Side-chain swaps in a nanobody against a molybdopterin synthase sulfur carrier subunit

A phenylalanine on a loop, its ring available to an approaching binder, is the most distinctive residue of the site examined here. It belongs to the molybdopterin synthase sulfur carrier subunit from Pirellulaceae, and the binder is a nanobody (VHH). All structures and outcomes below are computed predictions, and none has been tested by experiment.

Target sequence: MTSTAPLRILLFAGVRDAAGCDVANVAVDHPVTAAKVIESVAAQIPAAAPLIGVSRLAVDGRYVGPDHVIRHADVELALIPPVSGG

Starting nanobody: EVQLVESGGGLVQPGGSLRLSCAASGFQVRLAVLAWFRQAPGKEREGVSGIIAIEGSTYYADSVKGRFTISSDNAKNTVYLQMNSLRPEDTAVYYCARLKLTSSGTLSVSDVKYWGKGTLVTVSS

Predicted complex (target, then binder):
Amino acid sequence: MTSTAPLRILLFAGVRDAAGCDVANVAVDHPVTAAKVIESVAAQIPAAAPLIGVSRLAVDGRYVGPDHVIRHADVELALIPPVSGG
Amino acid sequence: EVQLVESGGGLVQPGGSLRLSCAASGFQVRLAVLAWFRQAPGKEREGVSGIIAIEGSTYYADSVKGRFTISSDNAKNTVYLQMNSLRPEDTAVYYCARLKLTSSGTLSVSDVKYWGKGTLVTVSS
């Protein structure tokens, strides 16, 4: 039996619009880097991949860098595209 | 660790105003869903107002709409509740809360991940 729970990544703003959905579920082995998570989401949703590639991952309410390690599925994950406003 | 610290409560006459503050630590307000709840004596906690900073959306219970305004200051990592035209029925302990990112503005207690300590607001002659 697999022991890997999928990560749920919430998609906001332009990413949500381009993807046509507000959640991506990716199967990854833990621990996993933020970069790998973003890569997995982009692979799953090719229509939104260019925007996903320039988006930032937020983990439990904080932006993280690409080397940030996610150790378990019980975290809030969000992909937030760059916003040029104002 | 996540902390939410409310302040600004007090005694005010009907028709008066108060501004509540919620200082957050352990996360960035601009990446979260924050809300104010209140609990009057003998009543269940109820949602008052919420803010989804990522999307720039705000929500209000019908009983406070037009009188209360929620806002945030990302530089201070703080959420505010401006309460105008206060009535005796607004008397309650007001709680700042961080909600699940999946919250859709229903202001449900079941969506709360973290509660603040509360600040008492008393509206009385």

Residues are numbered sequentially along each chain, not by an antibody scheme. In the starting model, the target's loop phenylalanine, F12, is covered by the binder's I54 and E55 from CDR2 and L101 from CDR3, and E55 also forms a salt bridge with target R16. L101 and T102 rest on the target's strand residue L10. Target E76 takes a backbone hydrogen bond from L101 and salt bridges from binder R98 and K113. CDR1 lies along a second target loop, with F27 against G61, L31 against G61, R62 and Y63, and the backbones of G26 and Q28 hydrogen-bonded to R62 and G61, respectively. Each mutant is made from, and compared with, the best design at that point, called the parent.

After R98→L + K100→E in CDR3, the predicted affinity for the target is far lower. In the parent, R98 forms a salt bridge with target E76, and K100 only grazes the same residue. The mutant cannot be placed on the target with confidence. Removing positive charges and adding a negative one beside a glutamate is plausibly unfavorable, although the cost cannot be divided between the two swaps. Neither is kept.

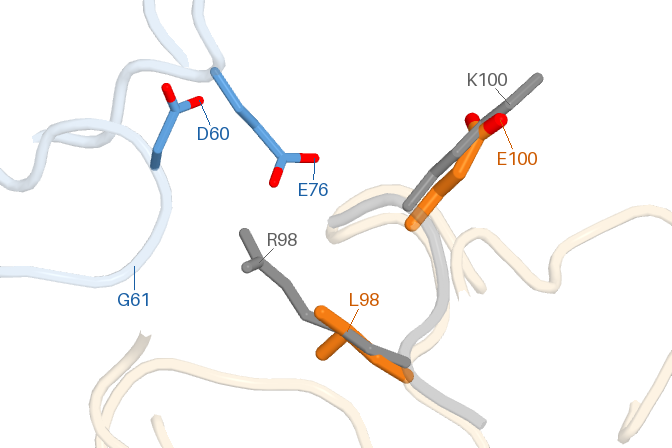
R98→L + K100→E near target D60, G61 and E76, with old side chains in gray, new ones in orange and target residues in blue. Each close-up shows one of several predicted models, with close polar atoms joined by dashes; only those that persist from model to model count as bonds in the text.

The model estimates that F27→D in CDR1 greatly diminishes binding. The parent's phenylalanine packs against target G61, whereas the aspartate mutant has no reliable pose. A glycine leaves its backbone open for a flat ring to lie on. Aspartate probably cannot replace that packing, and it brings a negative charge toward target D60. F27 stays.

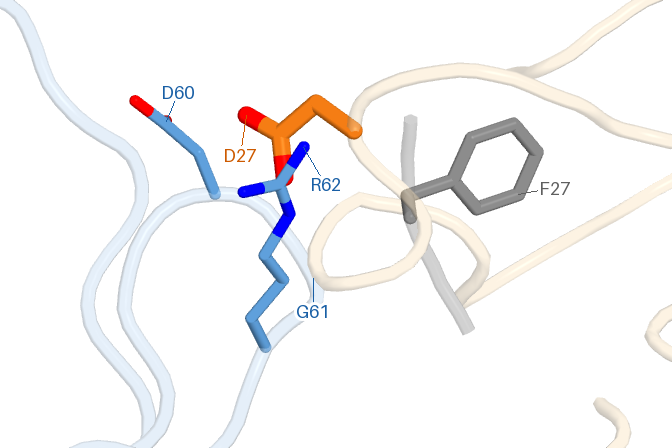
F27→D beside target D60, G61 and R62, with the mutant laid onto the parent's pose.

In the prediction, R30→G in CDR1 appears to boost binding. The arginine only brushes target Y63, and the glycine makes no steady contact, so the contacts do not explain the gain. Glycine allows backbone angles that other residues disfavor and may let the loop settle more comfortably. This mutant becomes the parent.

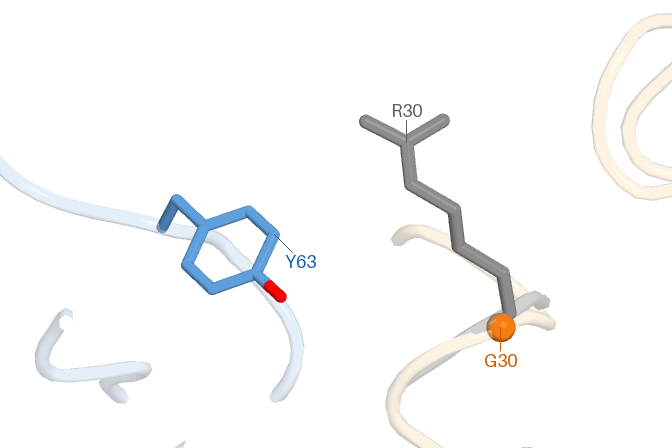
R30→G near target Y63.

R98→Y + K100→R in CDR3 is a probable impairment, by the model's account. The salt bridge from position 98 to target E76 disappears, and the tyrosine makes only glancing contact with D60, G61 and E76. R100 is as marginal to E76 as the lysine it replaces. Elsewhere, binder T102 stops packing on target L10, and binder K113 stops packing on E76. A positive charge at 100 thus seems unable to make up for the one lost at 98. Both mutants lacking R98 fare poorly, though each also alters K100. The parent is unchanged.

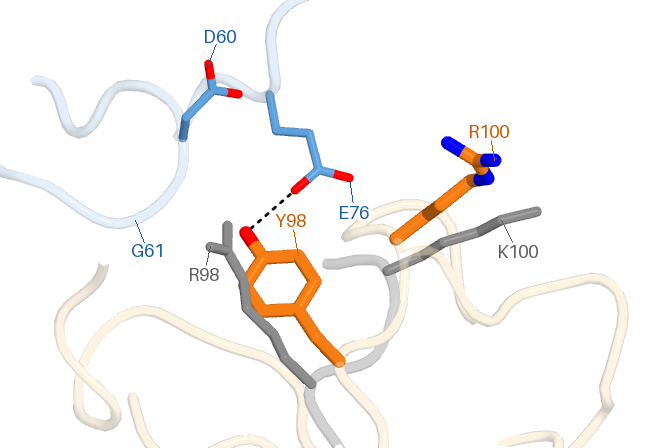
R98→Y + K100→R near target D60, G61 and E76.

With T102→S in place, the binder is predicted to roughly match the parent. This CDR3 position packs on target L10 as either threonine or serine, which suggests that threonine's extra methyl group adds little. The swap is not carried forward.

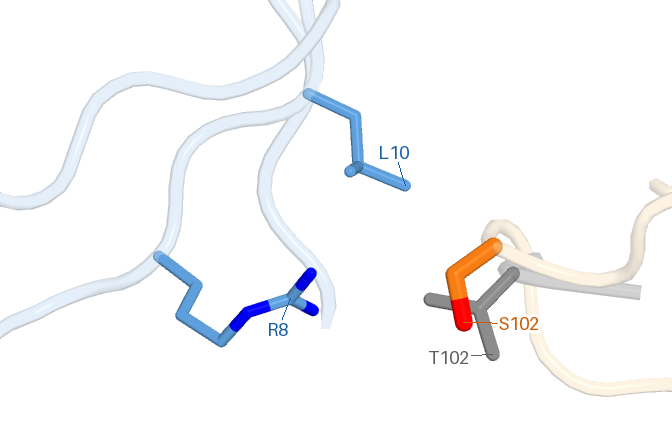
T102→S beside target R8 and L10.

After L31→F in CDR1, the computed affinity is much lower. The leucine fits against target G61, R62 and Y63, but with phenylalanine the model finds no dependable binding arrangement. The ring preserves hydrophobic character, so the likely difficulty is its greater size and rigid shape in a space that suits leucine. L31 is retained.

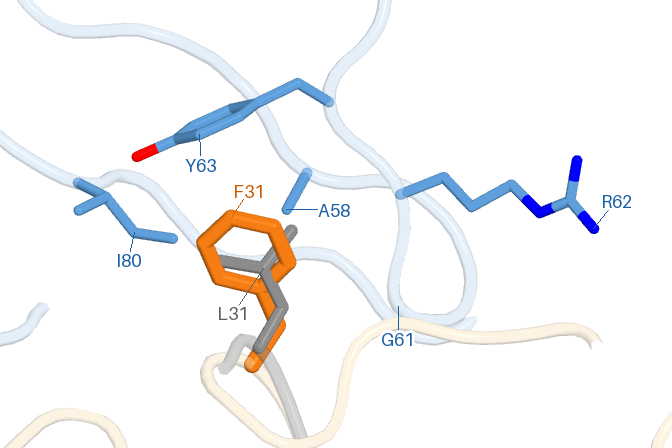
L31→F among target A58, G61, R62, Y63 and I80.

The model estimates that S103→Q in CDR3 strengthens binding. Serine has no steady contact with the target, whereas glutamine packs on L10, F12 and D22 and hydrogen-bonds to the backbones of L11 and D22. Its added length apparently carries an amide to main-chain groups that serine cannot reach, while its methylene groups lie against nonpolar surface. The neighboring binder residue T102 gives up its packing on L10, yet the net result is favorable. Q103 passes into the new parent.

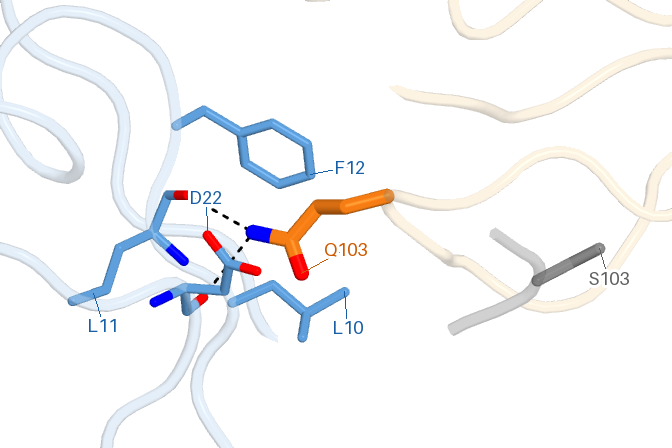
S103→Q with target L10, L11, F12 and D22, with the old binder laid onto the new pose.

In the prediction, L31→N appears to compromise binding severely. In the current parent, this CDR1 leucine packs on target A58 as well as G61, R62 and Y63. The asparagine mutant yields no trustworthy pose. Asparagine is close to leucine in size but polar, and covering its amide without suitable hydrogen-bond partners would be costly. Together with the phenylalanine result, this suggests that both shape and hydrophobicity matter here. The swap is discarded.

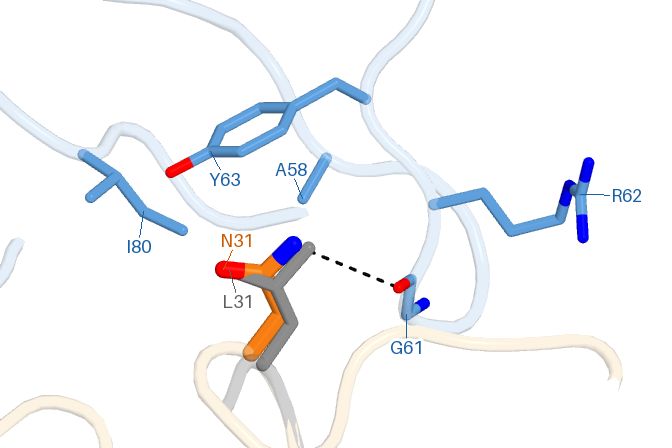
L31→N among target A58, G61, R62, Y63 and I80.

L31→G + I54→M, in CDR1 and CDR2, is computed to be a probable setback. Glycine keeps only faint contact with target A58, G61, Y63 and I80, in place of the leucine's packing. Methionine at 54 packs on target F12 and I80, just as isoleucine does. The binder also gains a hydrogen bond from the G30 backbone to target Y63, and packing of I52 on F12, but these do not compensate. The space vacated at 31 is the likelier cause, although neither swap is tested alone. The parent keeps L31 and I54.

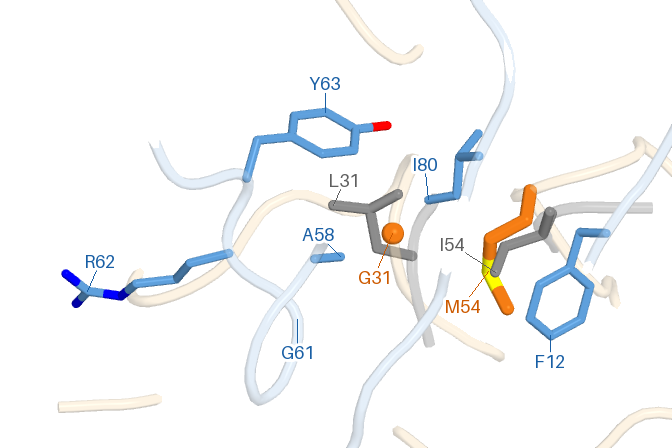
L31→G + I54→M with target F12, A58, G61, R62, Y63 and I80.

With L101→F in place, the binder is predicted to fall far short of the parent. This CDR3 leucine packs on target L10, F12 and E76 while its backbone hydrogen-bonds to E76, and the mutant has no well-defined position on the target. A bulkier ring may push the loop away, disturbing the packing and the hydrogen bond together. As at 31, a larger hydrophobic residue does not stand in for leucine, and L101 remains.

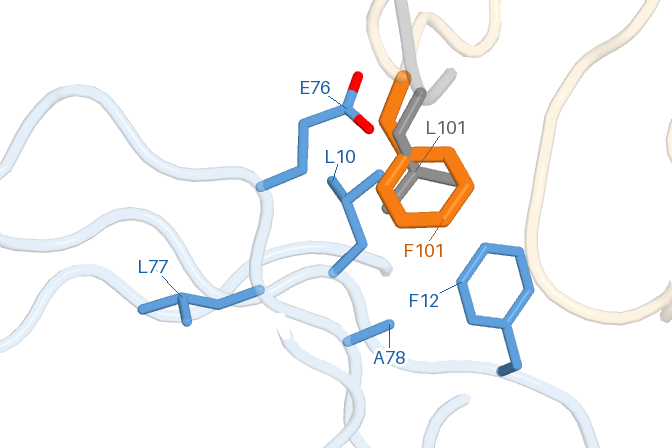
L101→F among target L10, F12, E76, L77 and A78.

After S57→K in CDR2, the predicted affinity is higher. Neither serine nor lysine touches the target in any steady way, so the contacts offer no explanation. A longer-range electrostatic effect or a change in the loop's preferred shape is possible, but neither is demonstrated. K57 is carried forward.

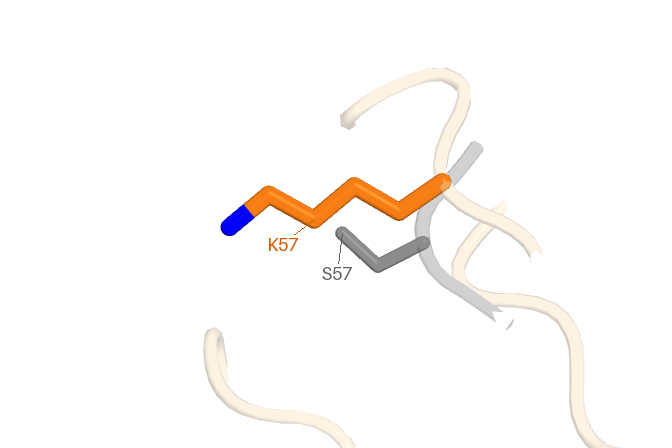
S57→K, with no target residue close enough to be drawn.

The model estimates that L99→F in CDR3 sharply reduces binding. Both side chains make only slight contact with target E76, and the size of the loss is not accounted for by the interface. Position 99 lies between binder R98 and L101, so a larger residue might disturb the loop that presents them. The parent keeps its leucine.

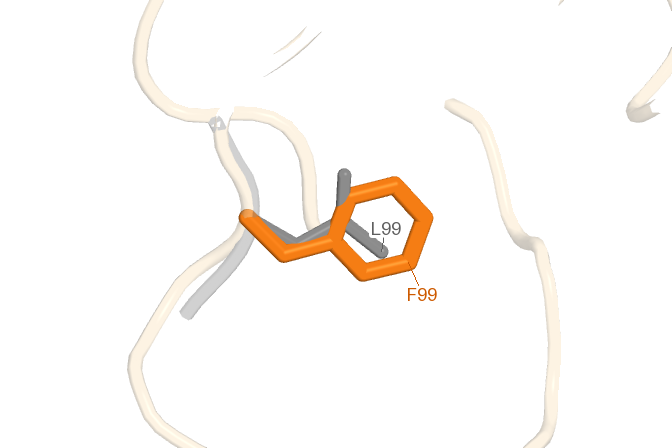
L99→F, with no target residue near enough to be shown.

In the prediction, Q103→K in CDR3 appears to weaken binding. The glutamine's packing on target L10, F12 and D22 is lost, as are its hydrogen bonds to the L11 and D22 backbones, and lysine makes no steady contact in return. Binder E55 also loses a hydrogen bond that it makes in the parent to the backbone of target A13. Lysine has ample length and a charge opposite to that of D22, but it cannot both donate and accept hydrogen bonds as an amide does. With serine also less favorable, the position seems to need reach and amide chemistry together. Q103 stays.

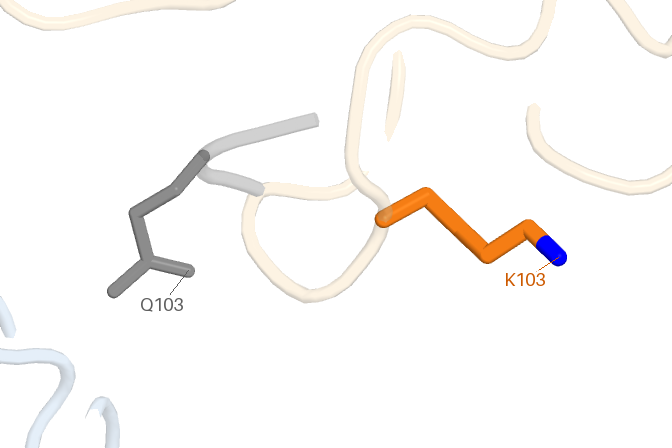
Q103→K with the old binder laid onto the new pose and no target residue close enough to be drawn.

D111→E in CDR3 is probably a wash for predicted binding. Neither acidic residue has a steady target contact, and lengthening the side chain by a methylene group leaves its charge intact. The swap is not adopted.

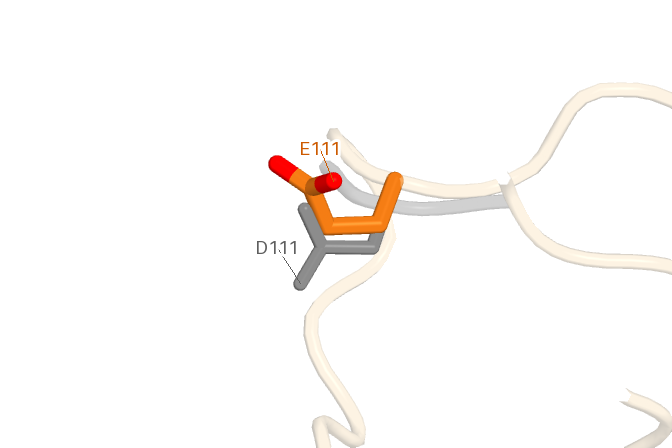
D111→E, with no target residue within drawing range.

With L34→M + T102→S in place, the binder is predicted to outperform the parent. Position 34 in CDR1 has no steady target contact as either leucine or methionine, and position 102 in CDR3 only skims target L10 and F12 before and after. The contacts therefore leave the gain unexplained. Residue 34 typically points into the nanobody core, where methionine might adjust the support for CDR1. T102→S alone is about neutral in an earlier parent, which hints at a role for M34, but that parent lacks Q103 and K57, so the credit remains with the pair. Both swaps are kept.

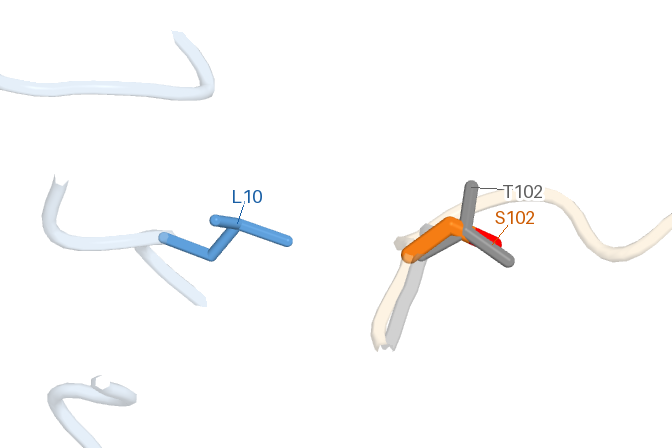
The T102→S swap beside target L10.

After D111→E in this new parent, the computed affinity is about the same. Position 111 again makes no steady contact with the target. Binder Q103 loses its packing on target D22 in this model, with no clear effect on the outcome. D111 is retained.

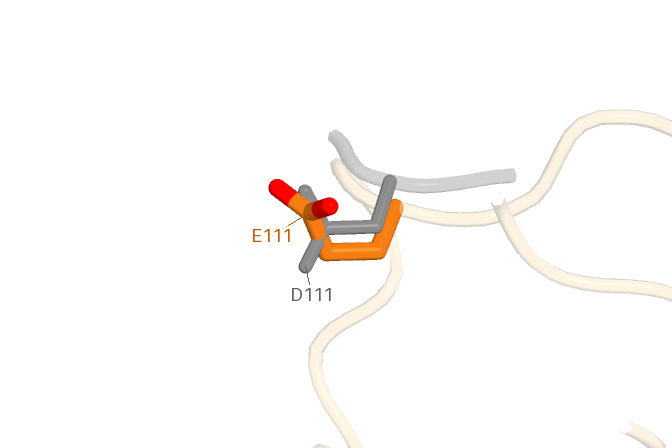
D111→E in the later parent, with no target residue close enough to be drawn.

The best design overall carries R30→G + L34→M + S57→K + T102→S + S103→Q. It is predicted to bind far better than the starting nanobody, and its interface is modelled with confidence.

Final nanobody: EVQLVESGGGLVQPGGSLRLSCAASGFQVGLAVMAWFRQAPGKEREGVSGIIAIEGKTYYADSVKGRFTISSDNAKNTVYLQMNSLRPEDTAVYYCARLKLSQSGTLSVSDVKYWGKGTLVTVSS

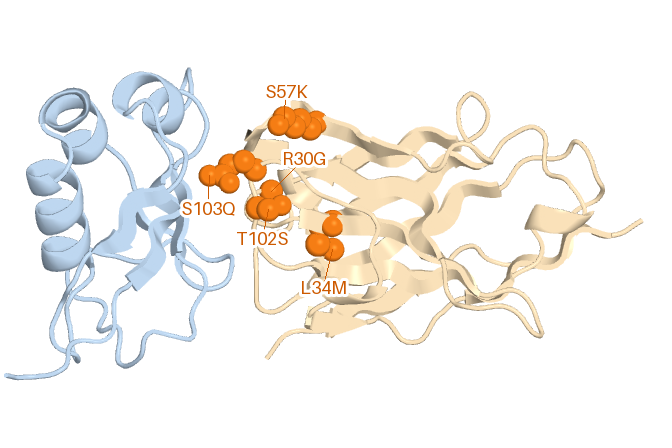
The whole final complex, with the target in pale blue, the binder in pale orange and the side chains that differ from the start as orange spheres.

For this target, the predictions favor a binder that surrounds F12 with well-fitted nonpolar side chains and ties down the polar groups nearby. In the final model, binder L101 packs on target L10, F12, E76 and A78 and hydrogen-bonds to E76 through its backbone, while I54 covers F12 and I80. Position 103 is best served, among the residues tried, by glutamine, whose amide reaches the backbones of target L11 and D22. Binder E55 lies on F12, hydrogen-bonds to the A13 backbone and pairs with R16, and positive side chains at 98 and 113 meet target E76, although E55 and K113 are never varied. Along the target's G61 to Y63 loop, the favored arrangement is an aromatic residue at 27, a backbone hydrogen bond from 28 and leucine at 31.

The predictions argue against phenylalanine in place of leucine at 31, 99 or 101, a polar or absent side chain at 31, aspartate at 27, lysine at 103, and combinations that remove the positive charge at 98. Conservative swaps at 102 and 111 make little difference on their own. G30, K57 and the pair of M34 and S102 are also favored, but with little or no target contact, so they are better read as adjustments to this particular nanobody than as requirements of the site.